# Designing a minibinder for a peptidyl-prolyl cis-trans isomerase

The target is a eukaryotic peptidyl-prolyl cis-trans isomerase.

Target sequence: MSRVFFDITQSGSSLGRIEFLLYDKVVPRTAKNFQQLCETKMYKNSKFHRVIKSFMIQGGDYTNHNGTGGRSIYGEKFNDENFDLKHDKPFLLSMANAGRNTNGSQFFITTVNTPHLNGKHVVFGEVTSGMDVVRKIEGTQTDRSDKPLADVIVSDCGNL

Starting binder: DKDDDDDDDDDDLREDLEDYKKELKEVKKKAKELKRKIKKLPKLGKPDNPDELEKARKELKYYKQIYDFFQTDLERHLKYQKERKKKRKKR

Computed backbone of the complex, before any changes:
Amino acid sequence: MSRVFFDITQSGSSLGRIEFLLYDKVVPRTAKNFQQLCETKMYKNSKFHRVIKSFMIQGGDYTNHNGTGGRSIYGEKFNDENFDLKHDKPFLLSMANAGRNTNGSQFFITTVNTPHLNGKHVVFGEVTSGMDVVRKIEGTQTDRSDKPLADVIVSDCGNL
Amino acid sequence: DKDDDDDDDDDDLREDLEDYKKELKEVKKKAKELKRKIKKLPKLGKPDNPDELEKARKELKYYKQIYDFFQTDLERHLKYQKERKKKRKKR
């Protein structure tokens, strides 16, 4: 199983490191996409552009930085691999999308159980270290559109 | 015919739109039920239900968050449909 990291900054200060374990055996294509985007530094300088306290934090739009962009390693979009894993605990890594078979590079990290998302979003990994960093991001001040008032930036990413 | 794949994509987009609408309707219905429950609990005149009231408020908060999440994803989906139609004209 692949292991990757994000280093997080906000307003020029480090919030810490988040480490992920990817479920390569269950969702190999989806896991490879995220691993490769980390390895090639595509997520570097991207933002957590959407934060819903007590629900999830979302990022990975490295082209438009606002939720409208991002691309996968396979092309603009790729298919939902399977829905075998459920949103049944916090700190799961899951693909954001714009409907069926529209996976790109955007993802979210859960901060509660989100069973309404089962069968709609592909779960592909989990946070193994830096849950406190996820909670710091979750607690940031946001505008009415759930956008952080001070940008939360992935300052570096890669393999572990 | 080789362009049948475009017709399948249109059916998927139509079904996704209906799925978003159905989810939003169901979430809104649950939120209304919880709002009525919260309004009625204090009027029953018993402070003995503070845990039930707090549980209902937390549940309402979750359904508001799910509504927000699906509403934003519906807006992204509609934008995706428009961009798909523009690319189709270039073919």

Every structure and binding effect here is a computed prediction, and none has been measured.

## Facing the target's Phe55 and Arg100

Problem: In step 1, is the F69N variant predicted to bind more strongly?

Solution: No, it appears to bind far more weakly. On binder helix 2, Phe69 rests against the target's Arg50, Ile52, Phe55, Met56, Phe108, Leu117 and His121. With asparagine, no reliable pose emerges. A small polar amide probably cannot fill this largely hydrophobic pocket.

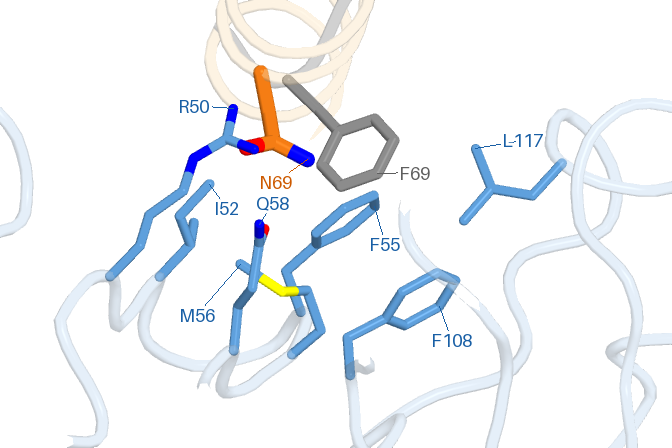
F69N, overlaid on the earlier pose near target Phe55, Met56 and Phe108, with the old side chain gray, the new one orange and target residues blue. These views use one predicted model apiece and draw its polar contacts as dashes; the text goes by what most predictions agree on, which may be fewer bonds.

Problem: What word describes the predicted binding effect of E15Q, D16W, K61T and T72S together?

Solution: Decline, and a large one. On binder helix 1, Glu15 and Asp16 both give up salt bridges to target Arg100, and Trp16 only grazes target Gly99. Ser72 loses threonine's hydrogen bond to target Arg50, while position 61 has little contact to lose. Removing two acids beside an arginine is a plausible cause, though no swap is isolated.

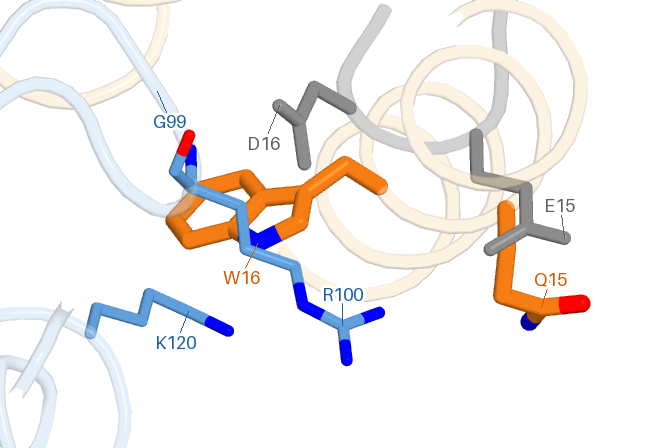
D16W and E15Q near target Gly99 and Arg100.

Problem: Is combining D16E, E23T, Y63A and R76Y harmful or helpful?

Solution: Very harmful, the prediction suggests. The original side chains touch the target at Arg100, Lys120, His116 and the Asn97 loop, respectively. The variant finds no dependable placement, so we cannot say which change matters most.

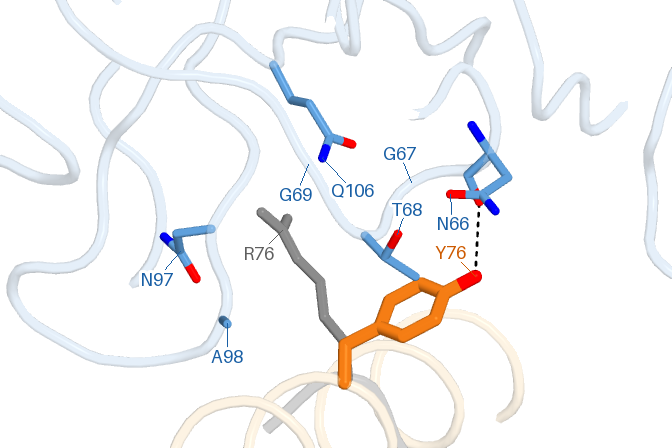
R76Y near target Gly67, Asn97 and Ala98.

Problem: Is D16E alone expected to strengthen binding?

Solution: No, binding appears weaker. Binder Glu16 keeps the salt bridge and backbone hydrogen bond to target Arg100 but no longer lies against target Gly99. Binder Glu15 also loses its bridge to Arg100, and binder Lys79 leaves target Thr68. The charge is unchanged, so the extra carbon probably disturbs the fit.

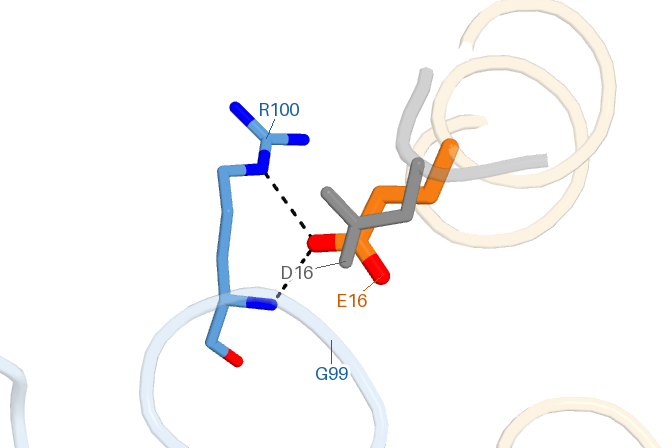
D16E beside target Gly99 and Arg100.

## Along both binder helices

Problem: What do E23W, D68N, R76H and Y80L do to predicted binding?

Solution: Weaken it, and greatly. Binder Trp23 touches target His116 and Lys120 but forfeits the salt bridge to the latter. Binder His76 lets go of target Asn97 and Ala98, and Leu80 loses tyrosine's contacts with target Lys77 and Thr102. Binder Asn68 replaces a like-charge encounter with a hydrogen bond to target Asp146, yet the combined losses seem to outweigh it.

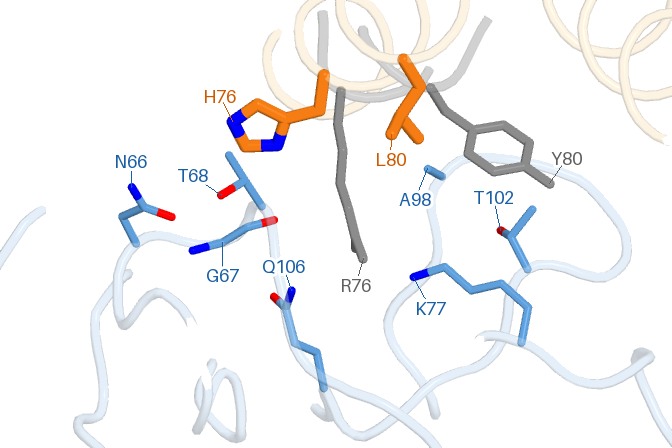
R76H and Y80L near target Gly67, Thr68, Lys77 and Thr102.

Problem: Does F69R harm or help?

Solution: It is predicted to do great harm, and no convincing complex forms. Arginine has bulk, but it would bring a charge into the greasy pocket that binder Phe69 fills, close to the target's own positive Arg50. Size alone seems insufficient.

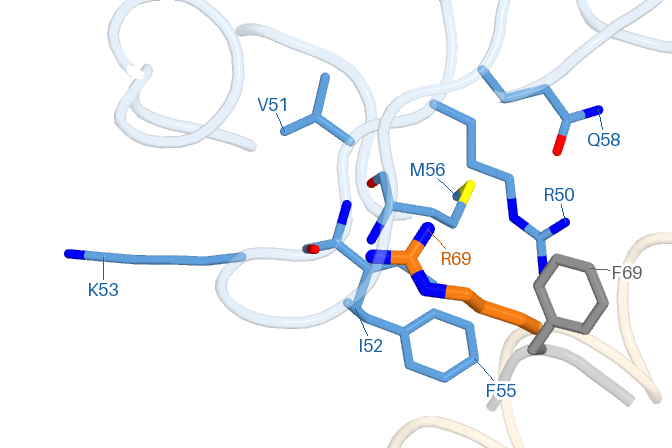
F69R, overlaid on the earlier pose near target Arg50, Phe55 and Met56.

Problem: Should we expect the D16L variant to bind more tightly?

Solution: No, it appears to bind much more weakly, with no trustworthy pose. Leucine branches like aspartate, but its side chain can form neither a salt bridge nor a hydrogen bond with target Arg100. Alongside D16E, this suggests that both polarity and length count.

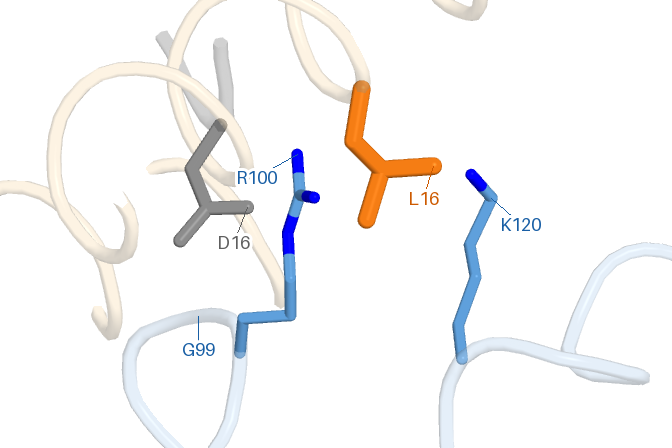
D16L, overlaid on the earlier pose near target Gly99 and Arg100.

Problem: Which word sums up the modelled effect of E23S, F69L, F70Y and D73H?

Solution: Decline, a steep one, leaving the pose uncertain. These swaps remove the acids paired with target Lys120 and Arg50, shrink the pocket residue, and add a hydroxyl to the ring lying on target His116, Leu117 and Lys120. With so much changed, we cannot judge leucine at binder position 69 separately.

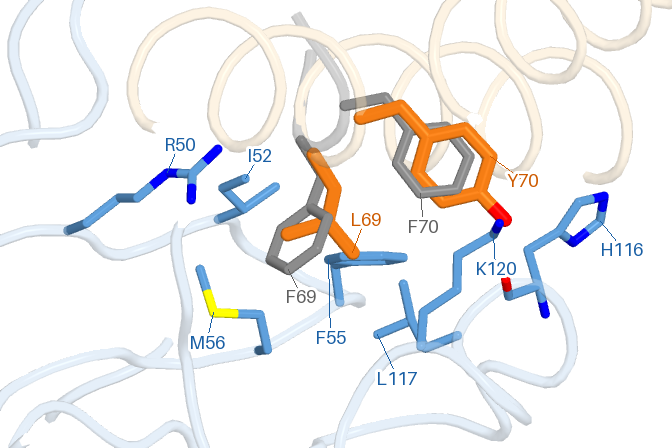
F69L and F70Y, overlaid on the earlier pose near target Phe55, His116 and Leu117.

Problem: Are Y63D, Q65K, R76K and K87E, taken together, harmful or helpful?

Solution: Very harmful, according to the prediction, and again no pose is secure. Binder Tyr63 had covered target His116, and Gln65 had touched target Ile52 and Phe55. Lysine at 76 keeps the charge but offers fewer hydrogen-bonding options than arginine, while binder Glu87 would face the like-charged target Glu76. Any of these could contribute.

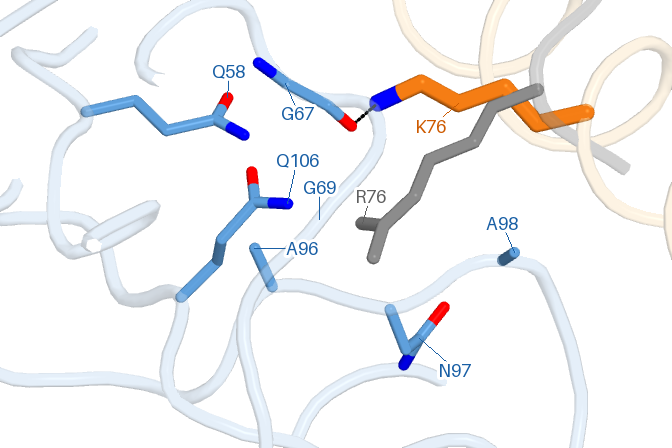
R76K near target Gly67, Asn97 and Ala98.

## The middle of binder helix 2

Problem: Is the I66V variant predicted to bind more strongly?

Solution: Yes, it appears to, and it becomes the best design so far. Binder Val66 touches target Phe55 and His116 just as isoleucine does, and distant binder Asp12 now meets target Arg100. Losing one carbon may let the helices settle more closely, but the contacts do not really explain the gain.

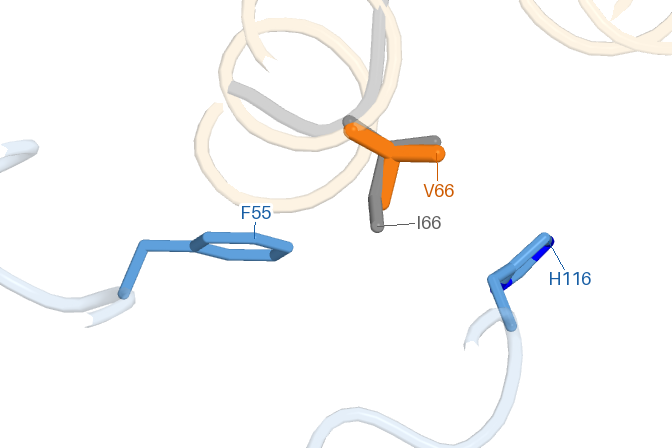
I66V beside target Phe55 and His116.

Problem: With Val66 in place, what word captures the predicted effect of D73N on binding?

Solution: None, or nearly none. The binder's salt bridge to target Arg50 becomes a hydrogen bond, and the backbone of binder Asp68 gains another to the same arginine. A neutral polar partner seems sufficient here, but the best design so far keeps Asp73.

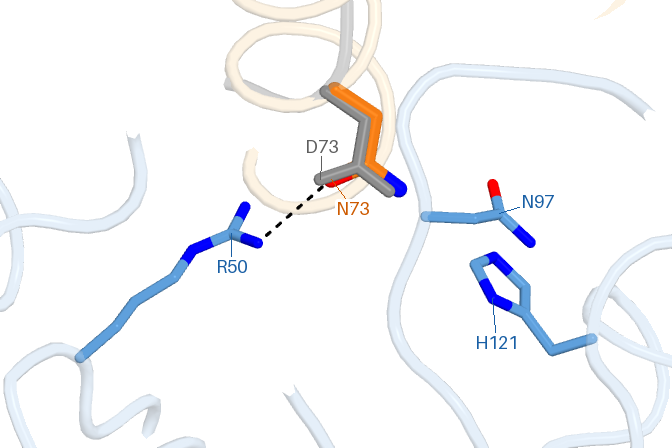
D73N near target Arg50, Asn97 and His121.

Problem: Is the set Q65G, D68R, T72A and K89A harmful or helpful?

Solution: Helpful, the prediction indicates, and all four swaps join Val66 in the best design so far. Binder Arg68 turns a like-charge pairing with target Asp146 into a salt bridge. Binder Gly65 gives up most of glutamine's contacts, Ala72 still touches target Arg50 without the hydrogen bond, and position 89 stays clear of the target. Elsewhere, binder Asp12 gains a bridge to target Arg100 as Asp19 loses one. The charge reversal is an attractive explanation, but this step does not isolate it.

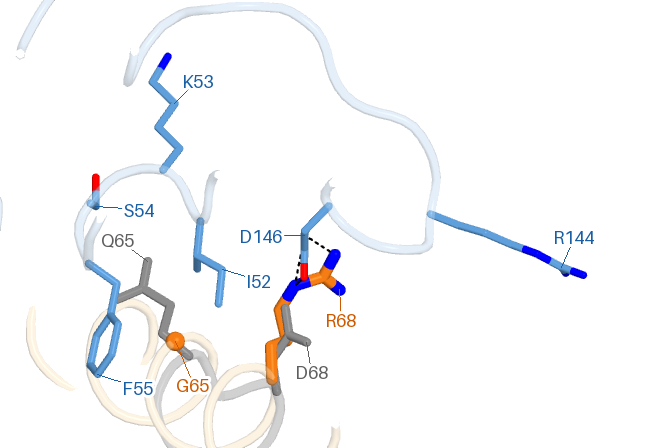
Q65G and D68R near target Ile52, Phe55 and Asp146.

## Around the target's Arg100, Phe55 and His116

Problem: Do D16H, E23Y, Y63E and F70L together raise predicted affinity?

Solution: No, it appears to fall sharply. Binder His16 and Tyr23 lose the salt bridges to target Arg100 and Lys120. Binder Glu63 only brushes target His116, and Leu70 keeps none of phenylalanine's steady contacts. Giving up both charge pairing and aromatic cover probably accounts for the drop.

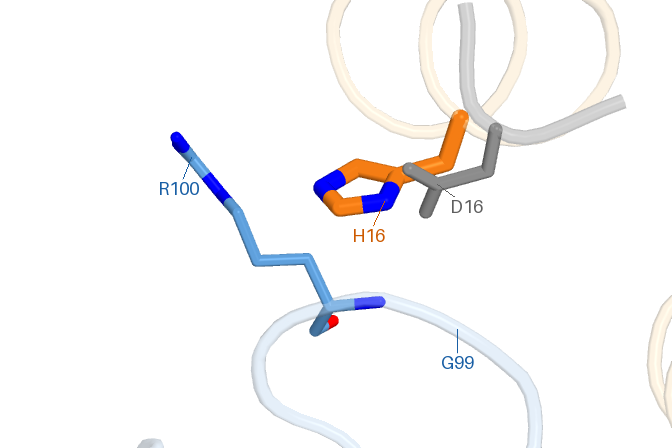
D16H beside target Gly99 and Arg100.

Problem: What is the computed binding consequence of D12M, D16N, R76N and H77A?

Solution: Decline. Binder positions 12 and 16 lose their salt bridges to target Arg100, although Asn16 retains the backbone hydrogen bond. Binder Asn76 holds target Gly67 but loses Asn97 and Ala98, and Ala77 drops histidine's hydrogen bond to target Ala98. The decline is milder than with D16L, perhaps because asparagine preserves aspartate's shape and some polarity, though the surrounding designs differ.

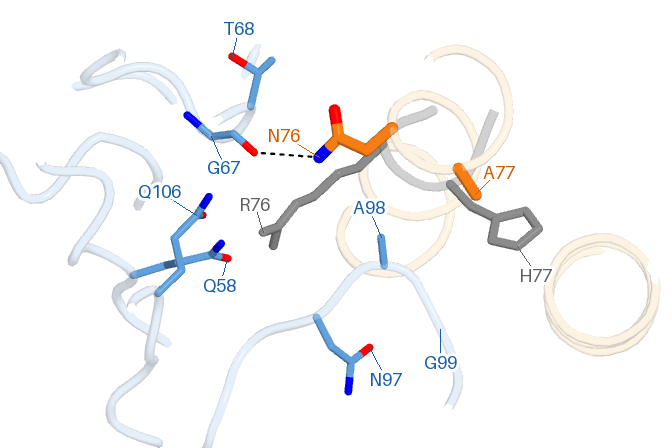
R76N and H77A near target Gly67, Asn97 and Ala98.

Problem: Is F69E harmful or helpful?

Solution: Severely harmful, by this prediction, with no credible pose. Glutamate might in principle pair with target Arg50, but it would put a charge among target Phe55, Met56, Phe108 and Leu117. Neutral, positive and negative polar replacements all fare badly, which points to a need for hydrophobic bulk.

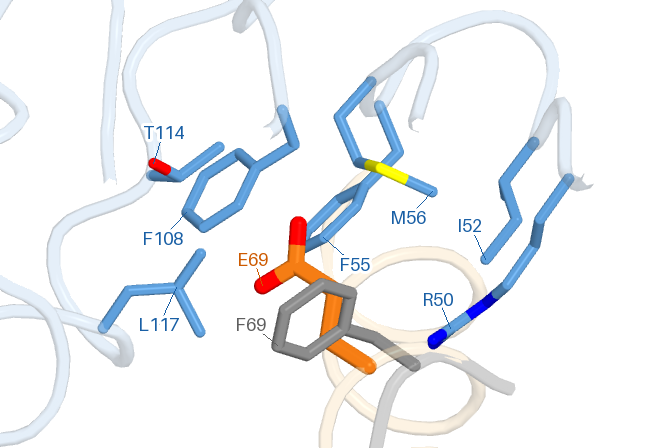
F69E, overlaid on the earlier pose near target Arg50, Phe55 and Phe108.

Problem: Is the Y63F variant predicted to bind more strongly?

Solution: No, it appears comparable, and the binder keeps Tyr63. Either ring lies against target His116, suggesting that the hydroxyl adds little.

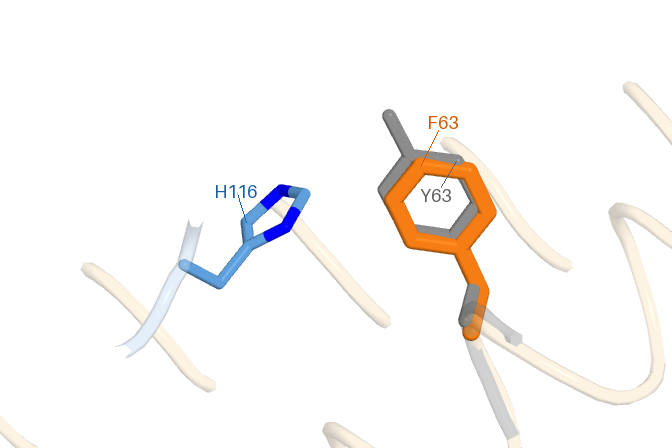
Y63F beside target His116.

## What the target wants

The best design overall carries Q65G, I66V, D68R, T72A and K89A, and is predicted to bind more strongly than the start, with a confidently modelled interface.

Final binder: DKDDDDDDDDDDLREDLEDYKKELKEVKKKAKELKRKIKKLPKLGKPDNPDELEKARKELKYYKGVYRFFQADLERHLKYQKERKKKRAKR

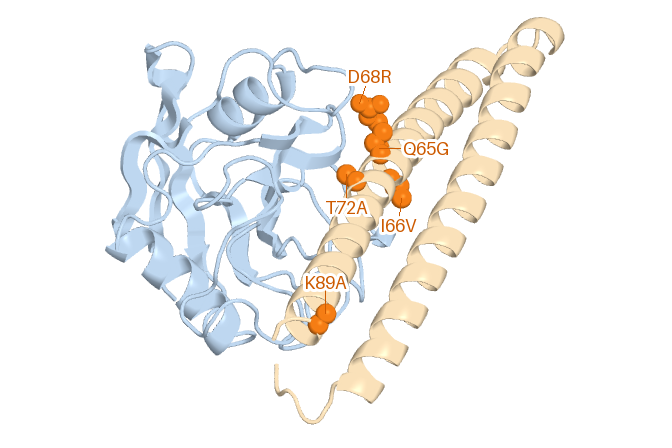
The final complex, with the target pale blue, the binder pale orange and side chains changed from the start as orange spheres.

The predictions favor phenylalanine at binder position 69, in the pocket formed by target Phe55, Met56, Phe108 and Leu117. They also favor a short acid at 16, joined by binder Asp12 and Glu15 around target Arg100. Single swaps support both preferences, as they do valine over isoleucine at 66. Position 63 accepts tyrosine or phenylalanine, and 73 accepts aspartate or asparagine opposite target Arg50.

Combined swaps give less certain support to binder Arg68 facing target Asp146, Glu23 facing target Lys120, Phe70 on target His116 and Leu117, and Arg76 reaching the backbone of target Gly67 and Asn97. Small residues are tolerated at binder positions 65 and 72.

The predictions argue against putting polar or charged groups at 69, lengthening Asp16 or making it hydrophobic, and stripping several salt bridges or aromatic contacts at once.